# Side-chain swaps in a nanobody against a UPF0223 protein

The starting design is a 122-residue nanobody that sits against helices and loops of its target, a UPF0223 protein from Bacillota. All structures and effects on binding here are computed, so they are plausible guesses rather than measurements.

Target sequence: MYDYPLDPSWSIDEITTVIALYNAVEKAYEGGIARHEFMNAYRAFTAIVDSQAMQKQLDRAFEKASSYSIYKVFKEAQKGVEWIQL

Starting design: QVQLVESGGGLVQAGGSLRLSCAASGLTFSDYIMGWFRQAPGKEREFVAAISWGGRTYYADSVKGRFTISRDNSKNTQYLQMNSLKPEDTAVYYCAAARYTSDGSKLRIDYWGQGTQVTVSS

Predicted starting complex, target first:
């Protein structure tokens, strides 16, 4: 059981966008993900959670719960690799 | 024709337990993240729990430690075990099936069930 930050008051769009990003990060650590798939989920996340402070708060909470870092996967994507695997 | 059919709702005293089931037909179950949402009278539908095709679980903060989601891909069925029920858990509970959009940018809920009533009395 993973204790990811998921607020029940979030809209359906927010919940589905955040879960999609969490799933993309999990794939990057556990078996790999195409860069474009991760970047699409990440861009959707930053568009809907448009506060940089909130994005960092969720990244820290997610890493505390999962041991996976959204930021590290994003840095790998920025290197231009087509397949992200951590 | 896709159908999601919930069952297992009912009336239960506070502190009690219920197990909801959602049987899916007409879809490739292993392609979907399955989930539960609930809607109390006068409120918007809110997230409860989800489970990925690989079994990773996601819970709203309000139900962590009390509810457990599971899935049996061989039976095309997901389950929500609800323990330590409180009156504020009273709602219609909806099964949902979601998968990535074709470009992978987000999850889209493709299908909803009809809902099953859960009523927790004090």
């Amino acid at each position: 059981m993973y204790d990811y930050p998921l607020d029940p008051s979030w809209s359906i769009d927010e919940i589905t966008t955040v879960i999609a990003l969490y799933n993309a990060v999990e794939k990057a650590y556990e078996g790999g993900i195409a860069r474009h798939e991760f970047m699409n989920a990440y861009r959707a996340f930053t568009a809907i959670v448009d506060s940089q402070a909130m994005q960092k708060q969720l990244d820290r909470a997610f890493e505390k719960a999962s041991s996976y870092s959204i930021y590290k996967v994003f840095k790998e994507a920025q290197k231009g690799v087509e397949w992200i695997q951590l | 024709q896709v159908q999601l059919v919930e069952s297992g709702g009912g009336l239960v005293q506070a502190g009690g337990s219920l197990r909801l089931s959602c049987a899916a037909s007409g879809l490739t179950f292993s392609d979907y993240i399955m989930g539960w949402f609930r809607q109390a009278p006068g409120k918007e539908r809110e997230f409860v729990a989800a489970i990925s095709w690989g079994g990773r679980t996601y819970y709203a903060d309000s139900v962590k430690g009390r509810f457990t989601i599971s899935r049996d891909n061989s039976k095309n069925t997901q389950y929500l075990q609800m323990n330590s029920l409180k009156p504020e858990d009273t709602a219609v509970y909806y099964c949902a099936a979601a998968r990535y959009t074709s470009d992978g940018s987000k999850l889209r809920i493709d299908y909803w069930g009809q809902g099953t009533q859960v009523t927790v009395s004090s």

Numbering is sequential along each chain and follows no antibody scheme. In the binder's framework, Phe37 and Trp112 rest on target Ile12, while Phe47 covers target Leu6, Ile15 and Ile19. Among the binding loops, CDR2 reaches target Tyr4, Glu26 and Glu30, and CDR3 lies along target Thr16, Ala20, Asn23 and Asn40.

Each variant is made from, and compared with, the best design so far, called the parent sequence.

## Y58V

Problem: Tyr58 in CDR2 lies against target Tyr4, Leu6, Ile19 and Tyr22 and hydrogen-bonds to Glu26. What does valine do here?

Solution: Predicted affinity falls sharply, and no reliable pose emerges. Valine probably cannot span this hydrophobic patch, and it has no hydroxyl for the glutamate. Tyr58 stays.

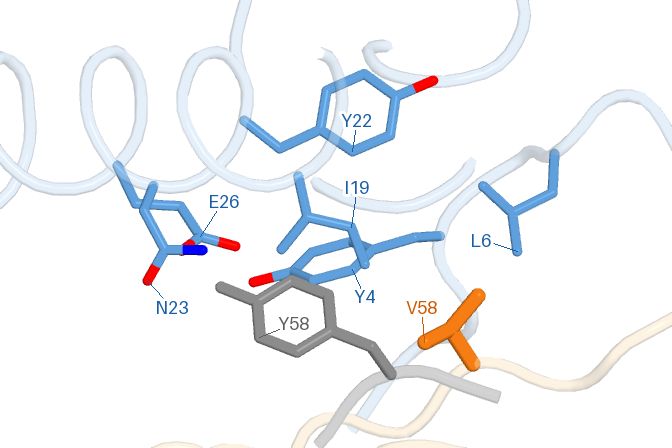
Y58V is shown with the old side chain gray, the new one orange and target residues, including Tyr4, Ile19 and Glu26, blue. Each close-up shows one of several predicted models, with close polar atoms joined by dashes; the text goes by what most predictions agree on, which may be fewer bonds.

## Y100M

Problem: Tyr100 in CDR3 contacts target Ala20 and Asn23, hydrogen-bonding to Asn23 and the Ala20 backbone. How does methionine compare?

Solution: Computed binding goes up, and Y100M is kept. Met100 touches both residues without the hydrogen bonds, suggesting that a flexible nonpolar chain fits well enough to do without them.

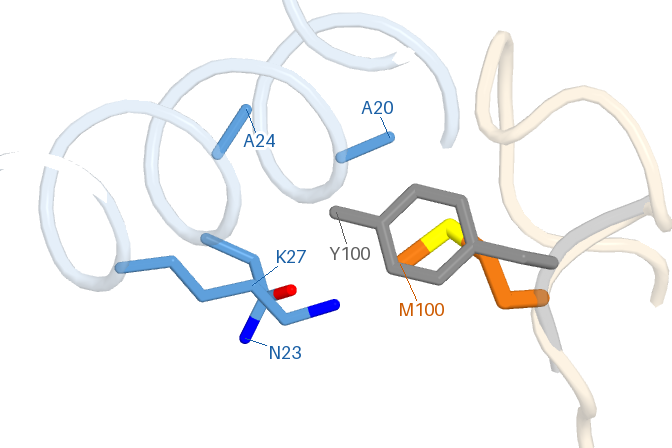
Y100M appears beside target Ala20, Asn23, Ala24 and Lys27.

## I33L + S52T

Problem: Neither Ile33 in CDR1 nor Ser52 in CDR2 consistently touches the target. What follows from leucine and threonine?

Solution: The pair is predicted to be advantageous and joins the parent sequence. Leu33 grazes target Ile19, Thr52 grazes target Asn23, and binder Tyr58 regains a contact with target Tyr22 that lapsed with Y100M. The fit may be snugger, but neither swap can be credited alone.

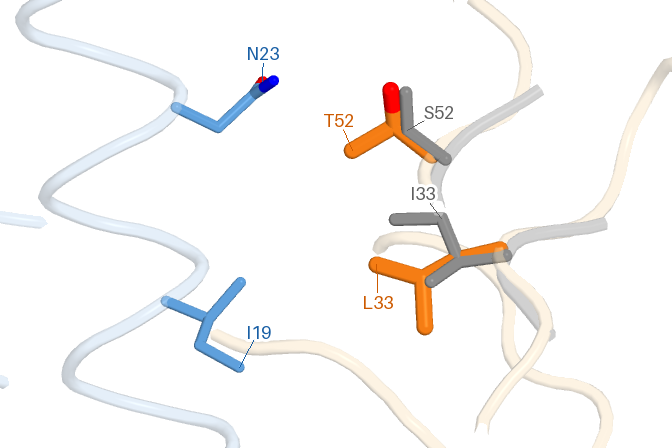
I33L + S52T is drawn with target Ile19 and Asn23.

## R108T

Problem: Arg108 in CDR3 has no lasting target contact. Does a small, uncharged threonine matter?

Solution: Predicted affinity is about unchanged. Thr108 also finds no steady partner, which probably explains why. The parent sequence retains arginine.

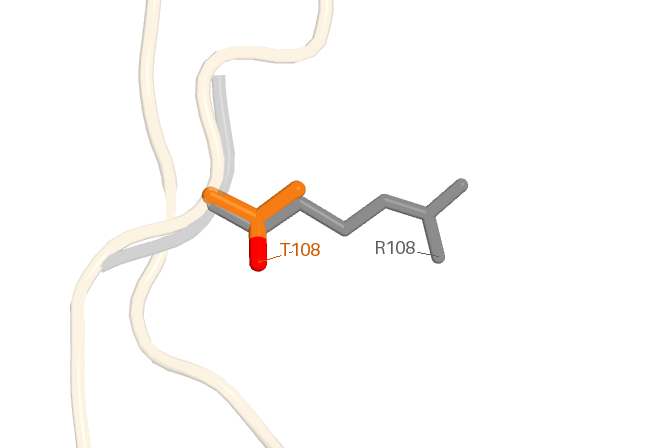
R108T is shown with no target residue near enough to draw.

## Y58W + Y59M + S105M

Problem: Binder Tyr58 covers its hydrophobic patch, Tyr59 brushes target Met1, Tyr4 and Leu6, and binder Ser105 meets target Asn40. What do tryptophan and two methionines bring?

Solution: The variant is far inferior by the score and is dropped. It cannot be placed with confidence, so contacts offer no explanation, though losing the Tyr58 hydroxyl may contribute.

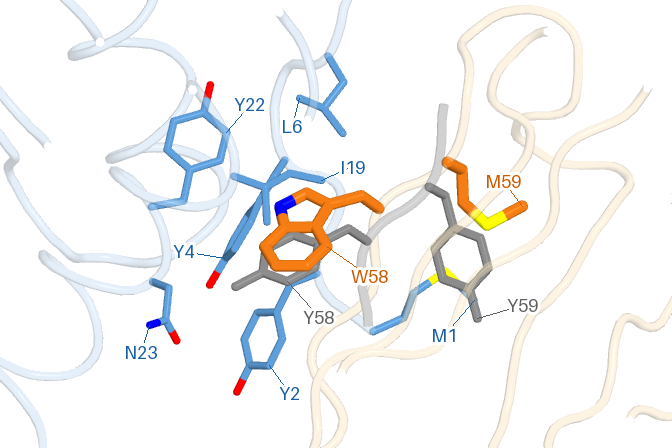
Y58W + Y59M appears among target Met1, Tyr4, Leu6, Ile19 and Tyr22.

## R56L + Y58D + I109T

Problem: Binder Arg56 forms salt bridges with target Glu26 and Glu30, binder Tyr58 also bonds to Glu26, and binder Ile109 rests on target Thr16. How do leucine, aspartate and threonine fare?

Solution: Computed binding goes down steeply, with no dependable pose, and the swaps are discarded. Removing a positive charge and adding a negative one near two glutamates plausibly causes repulsion.

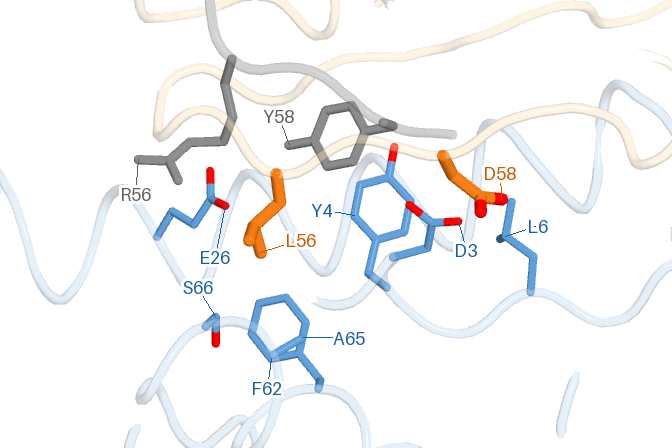
R56L + Y58D is shown near target Tyr4, Leu6, Glu26 and Phe62.

## T52V + S105P + K106Y

Problem: Binder Thr52 grazes target Asn23. In CDR3, Ser105 meets target Asn40, and Lys106 skims target Asp13, Thr16, Thr17 and Ala20. What happens with valine, proline and tyrosine?

Solution: The set is predicted to be very damaging and is not kept. Binder Tyr106 reaches target Ala44, but the framework loses contacts with target Pro8 and a backbone hydrogen bond to Leu6. Proline may constrain CDR3 unfavorably, though its effect is not isolated.

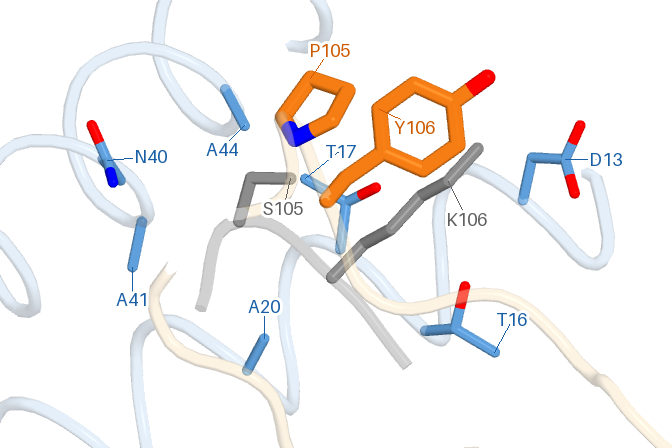
S105P + K106Y is drawn with target Asp13, Thr17, Asn40 and Ala44.

## S105G + K106R

Problem: Binder Ser105 lies against target Asn40, and binder Lys106 lightly touches the helix around target Asp13. What about glycine and arginine?

Solution: Predicted affinity falls a long way, so the parent sequence stands. Arg106 gains a salt bridge to target Asp13, while Gly105 lets go of Asn40. Glycine may loosen the loop more than the new charge pair can repay.

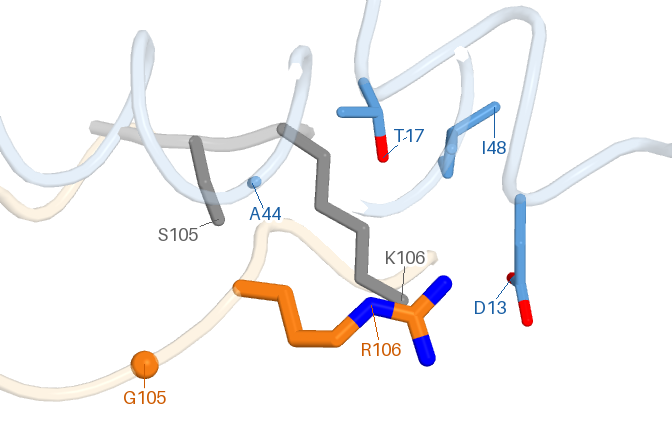
S105G + K106R appears near target Asp13, Thr17, Ala44 and Ile48, with the old binder laid onto the new pose.

## Y58W + Y59V

Problem: Binder Tyr58 combines ring packing with a bond to target Glu26, while neighboring Tyr59 brushes the target's N-terminal loop. How do tryptophan and valine compare?

Solution: They are far inferior by the score and are set aside. Trp58 covers the same hydrophobic residues but lacks the Glu26 bond, and the framework loses hydrogen bonds to the backbone of target Tyr4 and Leu6. An aromatic ring alone seems insufficient, although Val59 may share the blame.

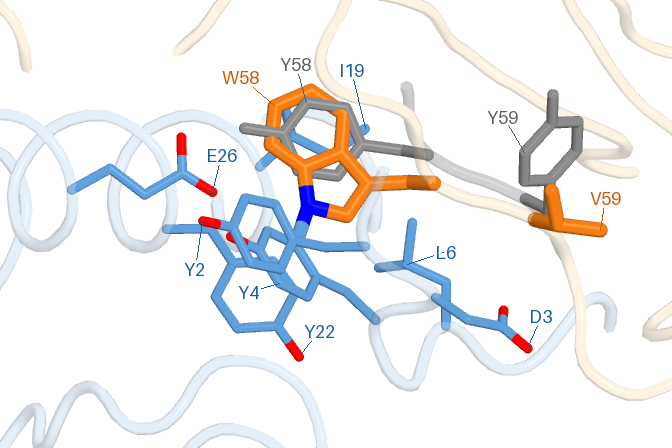
Y58W + Y59V is shown with target Tyr4, Leu6, Ile19, Tyr22 and Glu26.

## R56G + M100Y + G104I

Problem: Binder Arg56 pairs with target Glu26 and Glu30. In CDR3, Met100 rests on target Ala20, and Gly104 skims target Ala20, Glu37, Asn40 and Ala41. What do glycine, tyrosine and isoleucine do?

Solution: Computed binding goes down greatly, and no swap is retained. The pose is uncertain, but likely costs include the missing arginine charge and the reversal of Y100M.

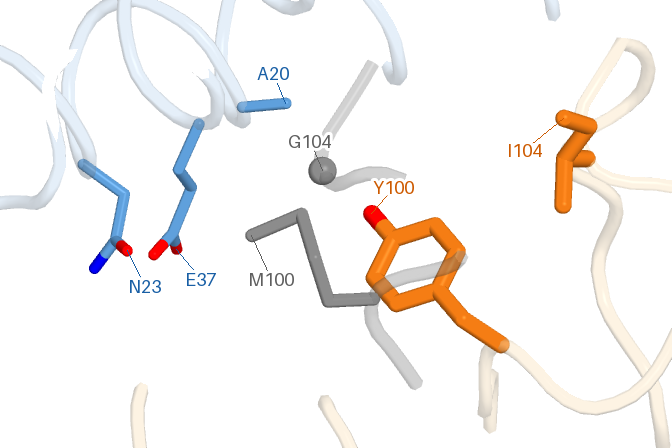
M100Y + G104I is laid onto the earlier design's pose beside target Ala20, Asn23 and Glu37.

## W53T + K106F + R108T

Problem: Binder Trp53 only grazes target Asn23. In CDR3, Lys106 skims the helix around target Thr17, and Arg108 has no steady partner. What comes of threonine, phenylalanine and threonine?

Solution: Predicted affinity rises, and all three swaps are carried forward. In a shifted pose, Thr53 hydrogen-bonds to target Asn23 through both backbone and side chain. Phe106 brushes target Thr17, Ala44 and Ile48, and Thr108 brushes target Asp13 and Thr16. A small polar residue at 53 may let CDR2 settle closer, though the gain belongs to the set.

The framework contacts with target Pro8 and Leu6 that vanished in the K106Y and K106R variants vanish here too, so their loss alone cannot explain those results.

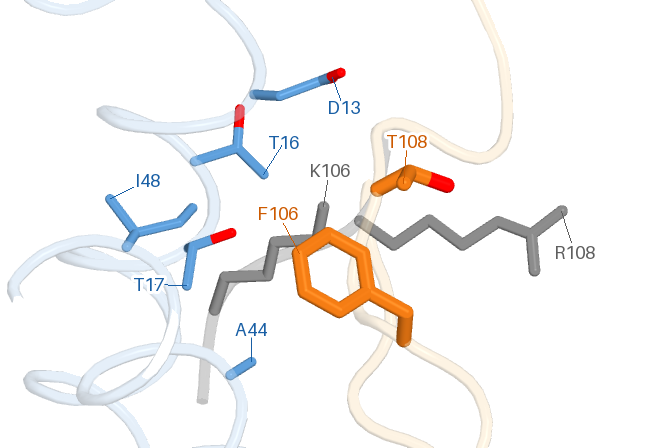
K106F + R108T appears with target Asp13, Thr16, Thr17, Ala44 and Ile48, the old binder overlaid on the new pose.

## Y58G + F106P + T108I

Problem: Binder Tyr58 contacts target Tyr4, Ile19, Tyr22 and Glu26, while Phe106 and Thr108 in CDR3 touch the target lightly. How do glycine, proline and isoleucine fare?

Solution: The combination is predicted to be severely damaging and is rejected. Gly58 scarcely reaches target Tyr4 and Leu6, Pro106 grazes target Thr17, and Ile108 has no stable contact. Binder Thr52 also loses the hydrogen bond it now makes to target Glu26 in the parent sequence. The missing tyrosine is probably a major cost.

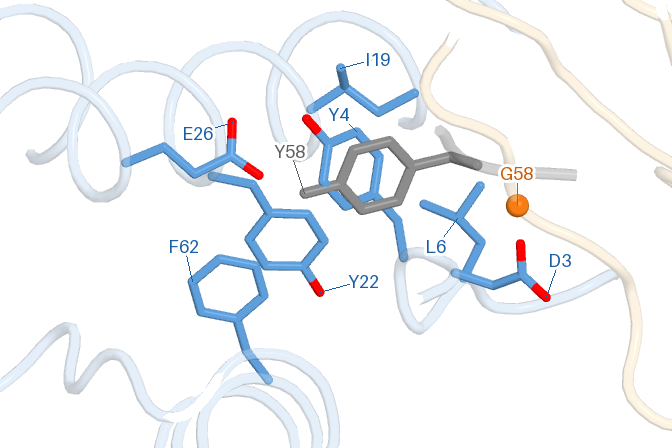
Y58G is drawn among target Tyr4, Leu6, Ile19, Tyr22 and Glu26.

## T52H + T57Y + G104S

Problem: Binder Thr52 sits against target Asn23 and bonds to Glu26. Binder Thr57 and Gly104 graze target Tyr4 and Asn40, respectively. What follows from histidine, tyrosine and serine?

Solution: Predicted affinity falls steeply, leaving the parent sequence unchanged. No trustworthy pose shows why, but each swap adds bulk, and histidine may crowd the target helix.

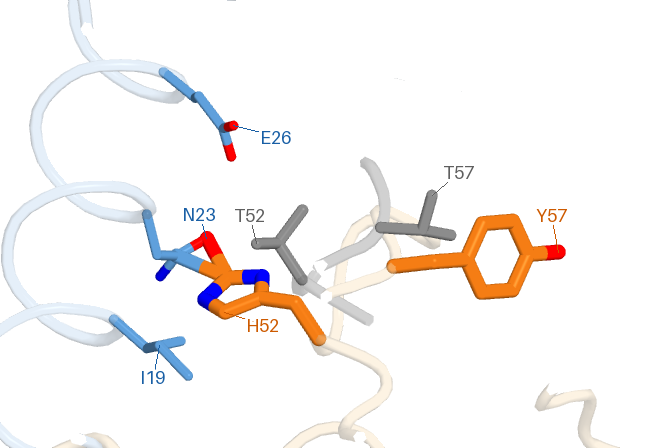
T52H + T57Y is shown beside target Ile19, Asn23 and Glu26.

## T53D + R56N + I109Q

Problem: Binder Thr53 bonds to target Asn23, binder Arg56 engages target Glu26, Glu30 and Tyr68, and binder Ile109 meets target Thr16. What do aspartate, asparagine and glutamine change?

Solution: The variant is far inferior by the score and is abandoned. The pose moves, Asp53 and Gln109 have no steady partners, and Asn56 merely brushes target Asn23 and Glu26. A more negative CDR2 probably suits this acidic surface poorly.

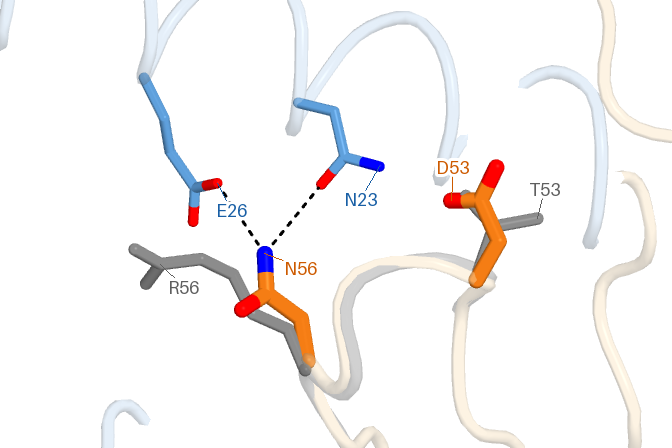
T53D + R56N appears near target Asn23 and Glu26, with the old binder superimposed on the new pose.

## A98W + L107H + I109Q

Problem: In CDR3, Ala98 grazes target Thr16, Leu107 skims target Thr17 and Ala20, and Ile109 rests on target Thr16. What happens with tryptophan, histidine and glutamine?

Solution: Computed binding goes up, making this the parent sequence. The pose shifts, and Trp98 lies on target Thr16 and Ile19 and hydrogen-bonds to the Thr16 backbone. Binder Met100 gains target Ala44, and binder Phe106 gains target Asn40. His107 and Gln109 make no lasting contact, so the large ring plausibly takes over the packing on this helix, though A98W is never tested alone.

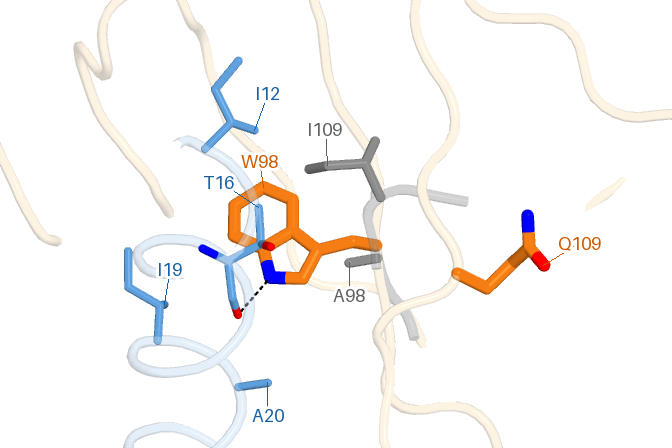
A98W + I109Q is drawn with target Ile12, Thr16, Ile19 and Ala20.

## R56G + W98I + F106K

Problem: Binder Arg56 bonds to target Tyr4, Tyr68 and Glu30. In CDR3, Trp98 covers target Thr16 and Ile19, and Phe106 lies on target Asn40, Arg43 and Ala44. How do glycine, isoleucine and lysine compare?

Solution: They are predicted to be highly damaging and are dropped. Gly56 only grazes target Glu26, Ile98 keeps just the Thr16 packing, and Lys106 disengages, perhaps repelled by target Arg43. Losses at separate patches probably add up.

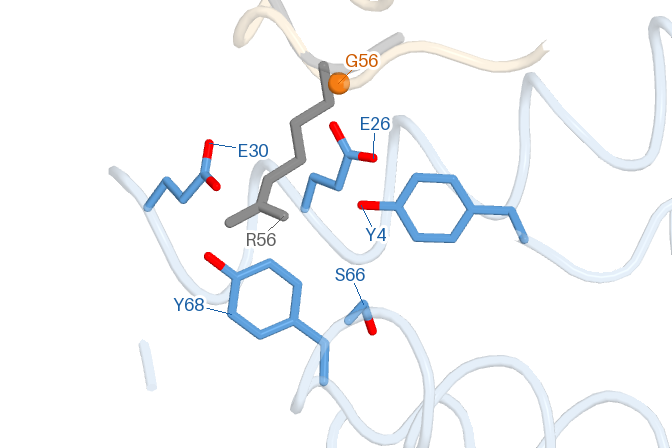
R56G is shown with target Tyr4, Glu26, Glu30 and Tyr68.

## T53S

Problem: Binder Thr53 both presses against and hydrogen-bonds to target Asn23. What does serine, one methyl group smaller, do?

Solution: Predicted affinity falls, so threonine stays. Ser53 keeps a side-chain bond to Asn23 but loses the packing and backbone bond, and binder Thr52 releases target Glu26. The methyl group seems to help position this stretch of CDR2.

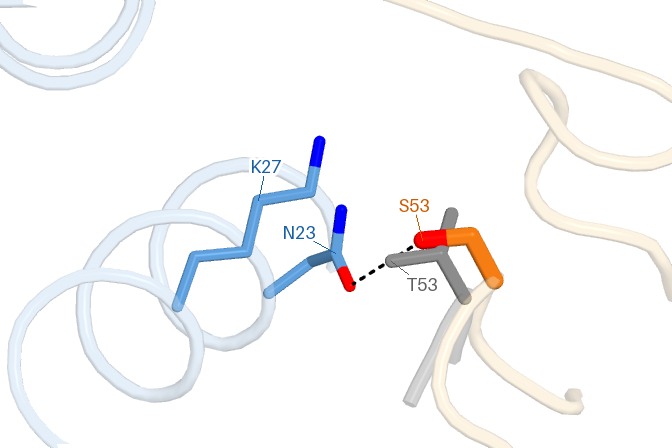
T53S appears beside target Asn23 and Lys27.

## L33F

Problem: Leu33 in CDR1 now nestles against target Ile19, Ala20 and Asn23. How does phenylalanine fare?

Solution: Computed binding goes down sharply, and leucine remains. Phe33 touches the same residues, but binder Ala50 loses target Ile19 and binder Thr52 loses target Glu26. The larger ring may wedge CDR2 away from the helix.

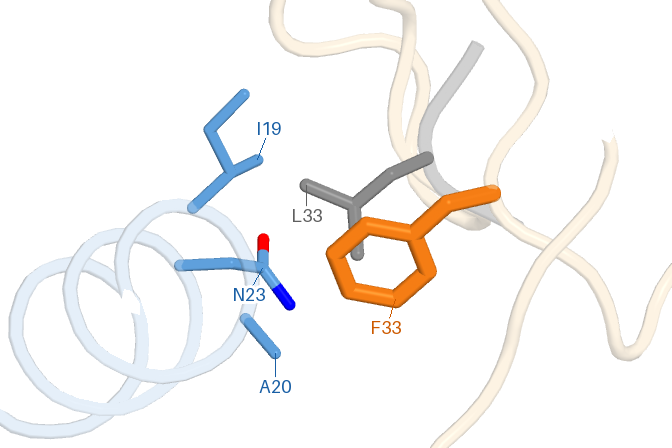
L33F is drawn against target Ile19, Ala20 and Asn23.

## T52H + Y58V + W98H

Problem: Binder Thr52 and Tyr58 both bond to target Glu26, and binder Trp98 covers target Thr16 and Ile19. What results from histidine, valine and histidine?

Solution: The variant is far inferior by the score, has no convincing pose and is discarded. Y58V was very costly alone in the starting design and may suffice to explain this.

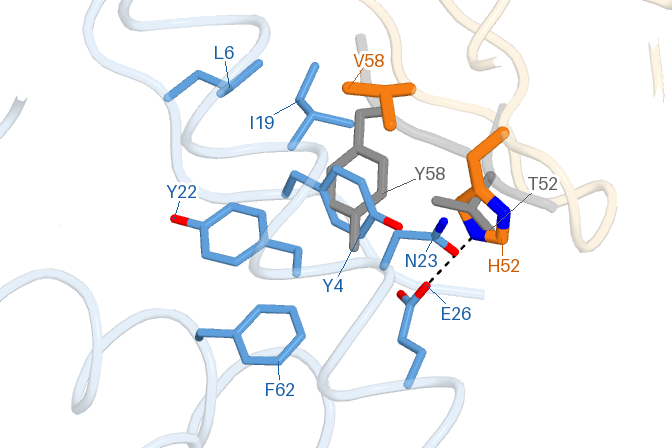
T52H + Y58V is shown among target Tyr4, Ile19, Tyr22, Asn23 and Glu26.

## The final design and what the target wants

The best design carries I33L + S52T + W53T + A98W + Y100M + K106F + L107H + R108T + I109Q. It is far superior to the start by the score, and its interface is predicted with confidence.

Final design: QVQLVESGGGLVQAGGSLRLSCAASGLTFSDYLMGWFRQAPGKEREFVAAITTGGRTYYADSVKGRFTISRDNSKNTQYLQMNSLKPEDTAVYYCAAWRMTSDGSFHTQDYWGQGTQVTVSS

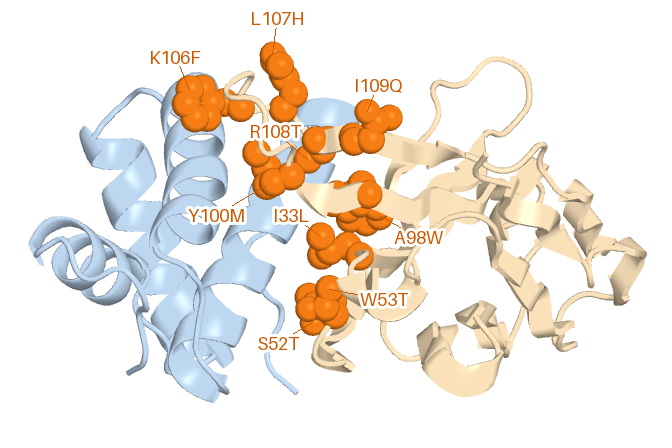
The final complex is shown with the target pale blue, the binder pale orange and side chains that differ from the start as orange spheres.

The predictions favor a CDR2 matched to the target's polar and acidic groups. Binder position 58 does best as tyrosine, whose ring covers target Tyr4, Ile19 and Tyr22 while its hydroxyl reaches Glu26. Threonines at binder positions 52 and 53 supply compact hydrogen-bonding partners for target Glu26 and Asn23. Binder Arg56 offers a positive charge to target Glu30, although it is only ever replaced alongside other swaps.

They also favor well-sized hydrophobic groups around target Ile19, supplied by binder Leu33, Phe47, Ala50 and Trp98. Binder Met100 and Phe106 extend the packing to target Asn40 and Ala44. Framework Phe37, Arg45 and Trp112, which are never varied, surround target Ile12.

By these predictions, the changes to avoid in the binder are replacing Tyr58, making CDR2 more negative, trimming Thr53 and adding bulk at 33 or, less certainly, at 52. A new salt bridge or contact at the edge does not by itself ensure higher predicted affinity.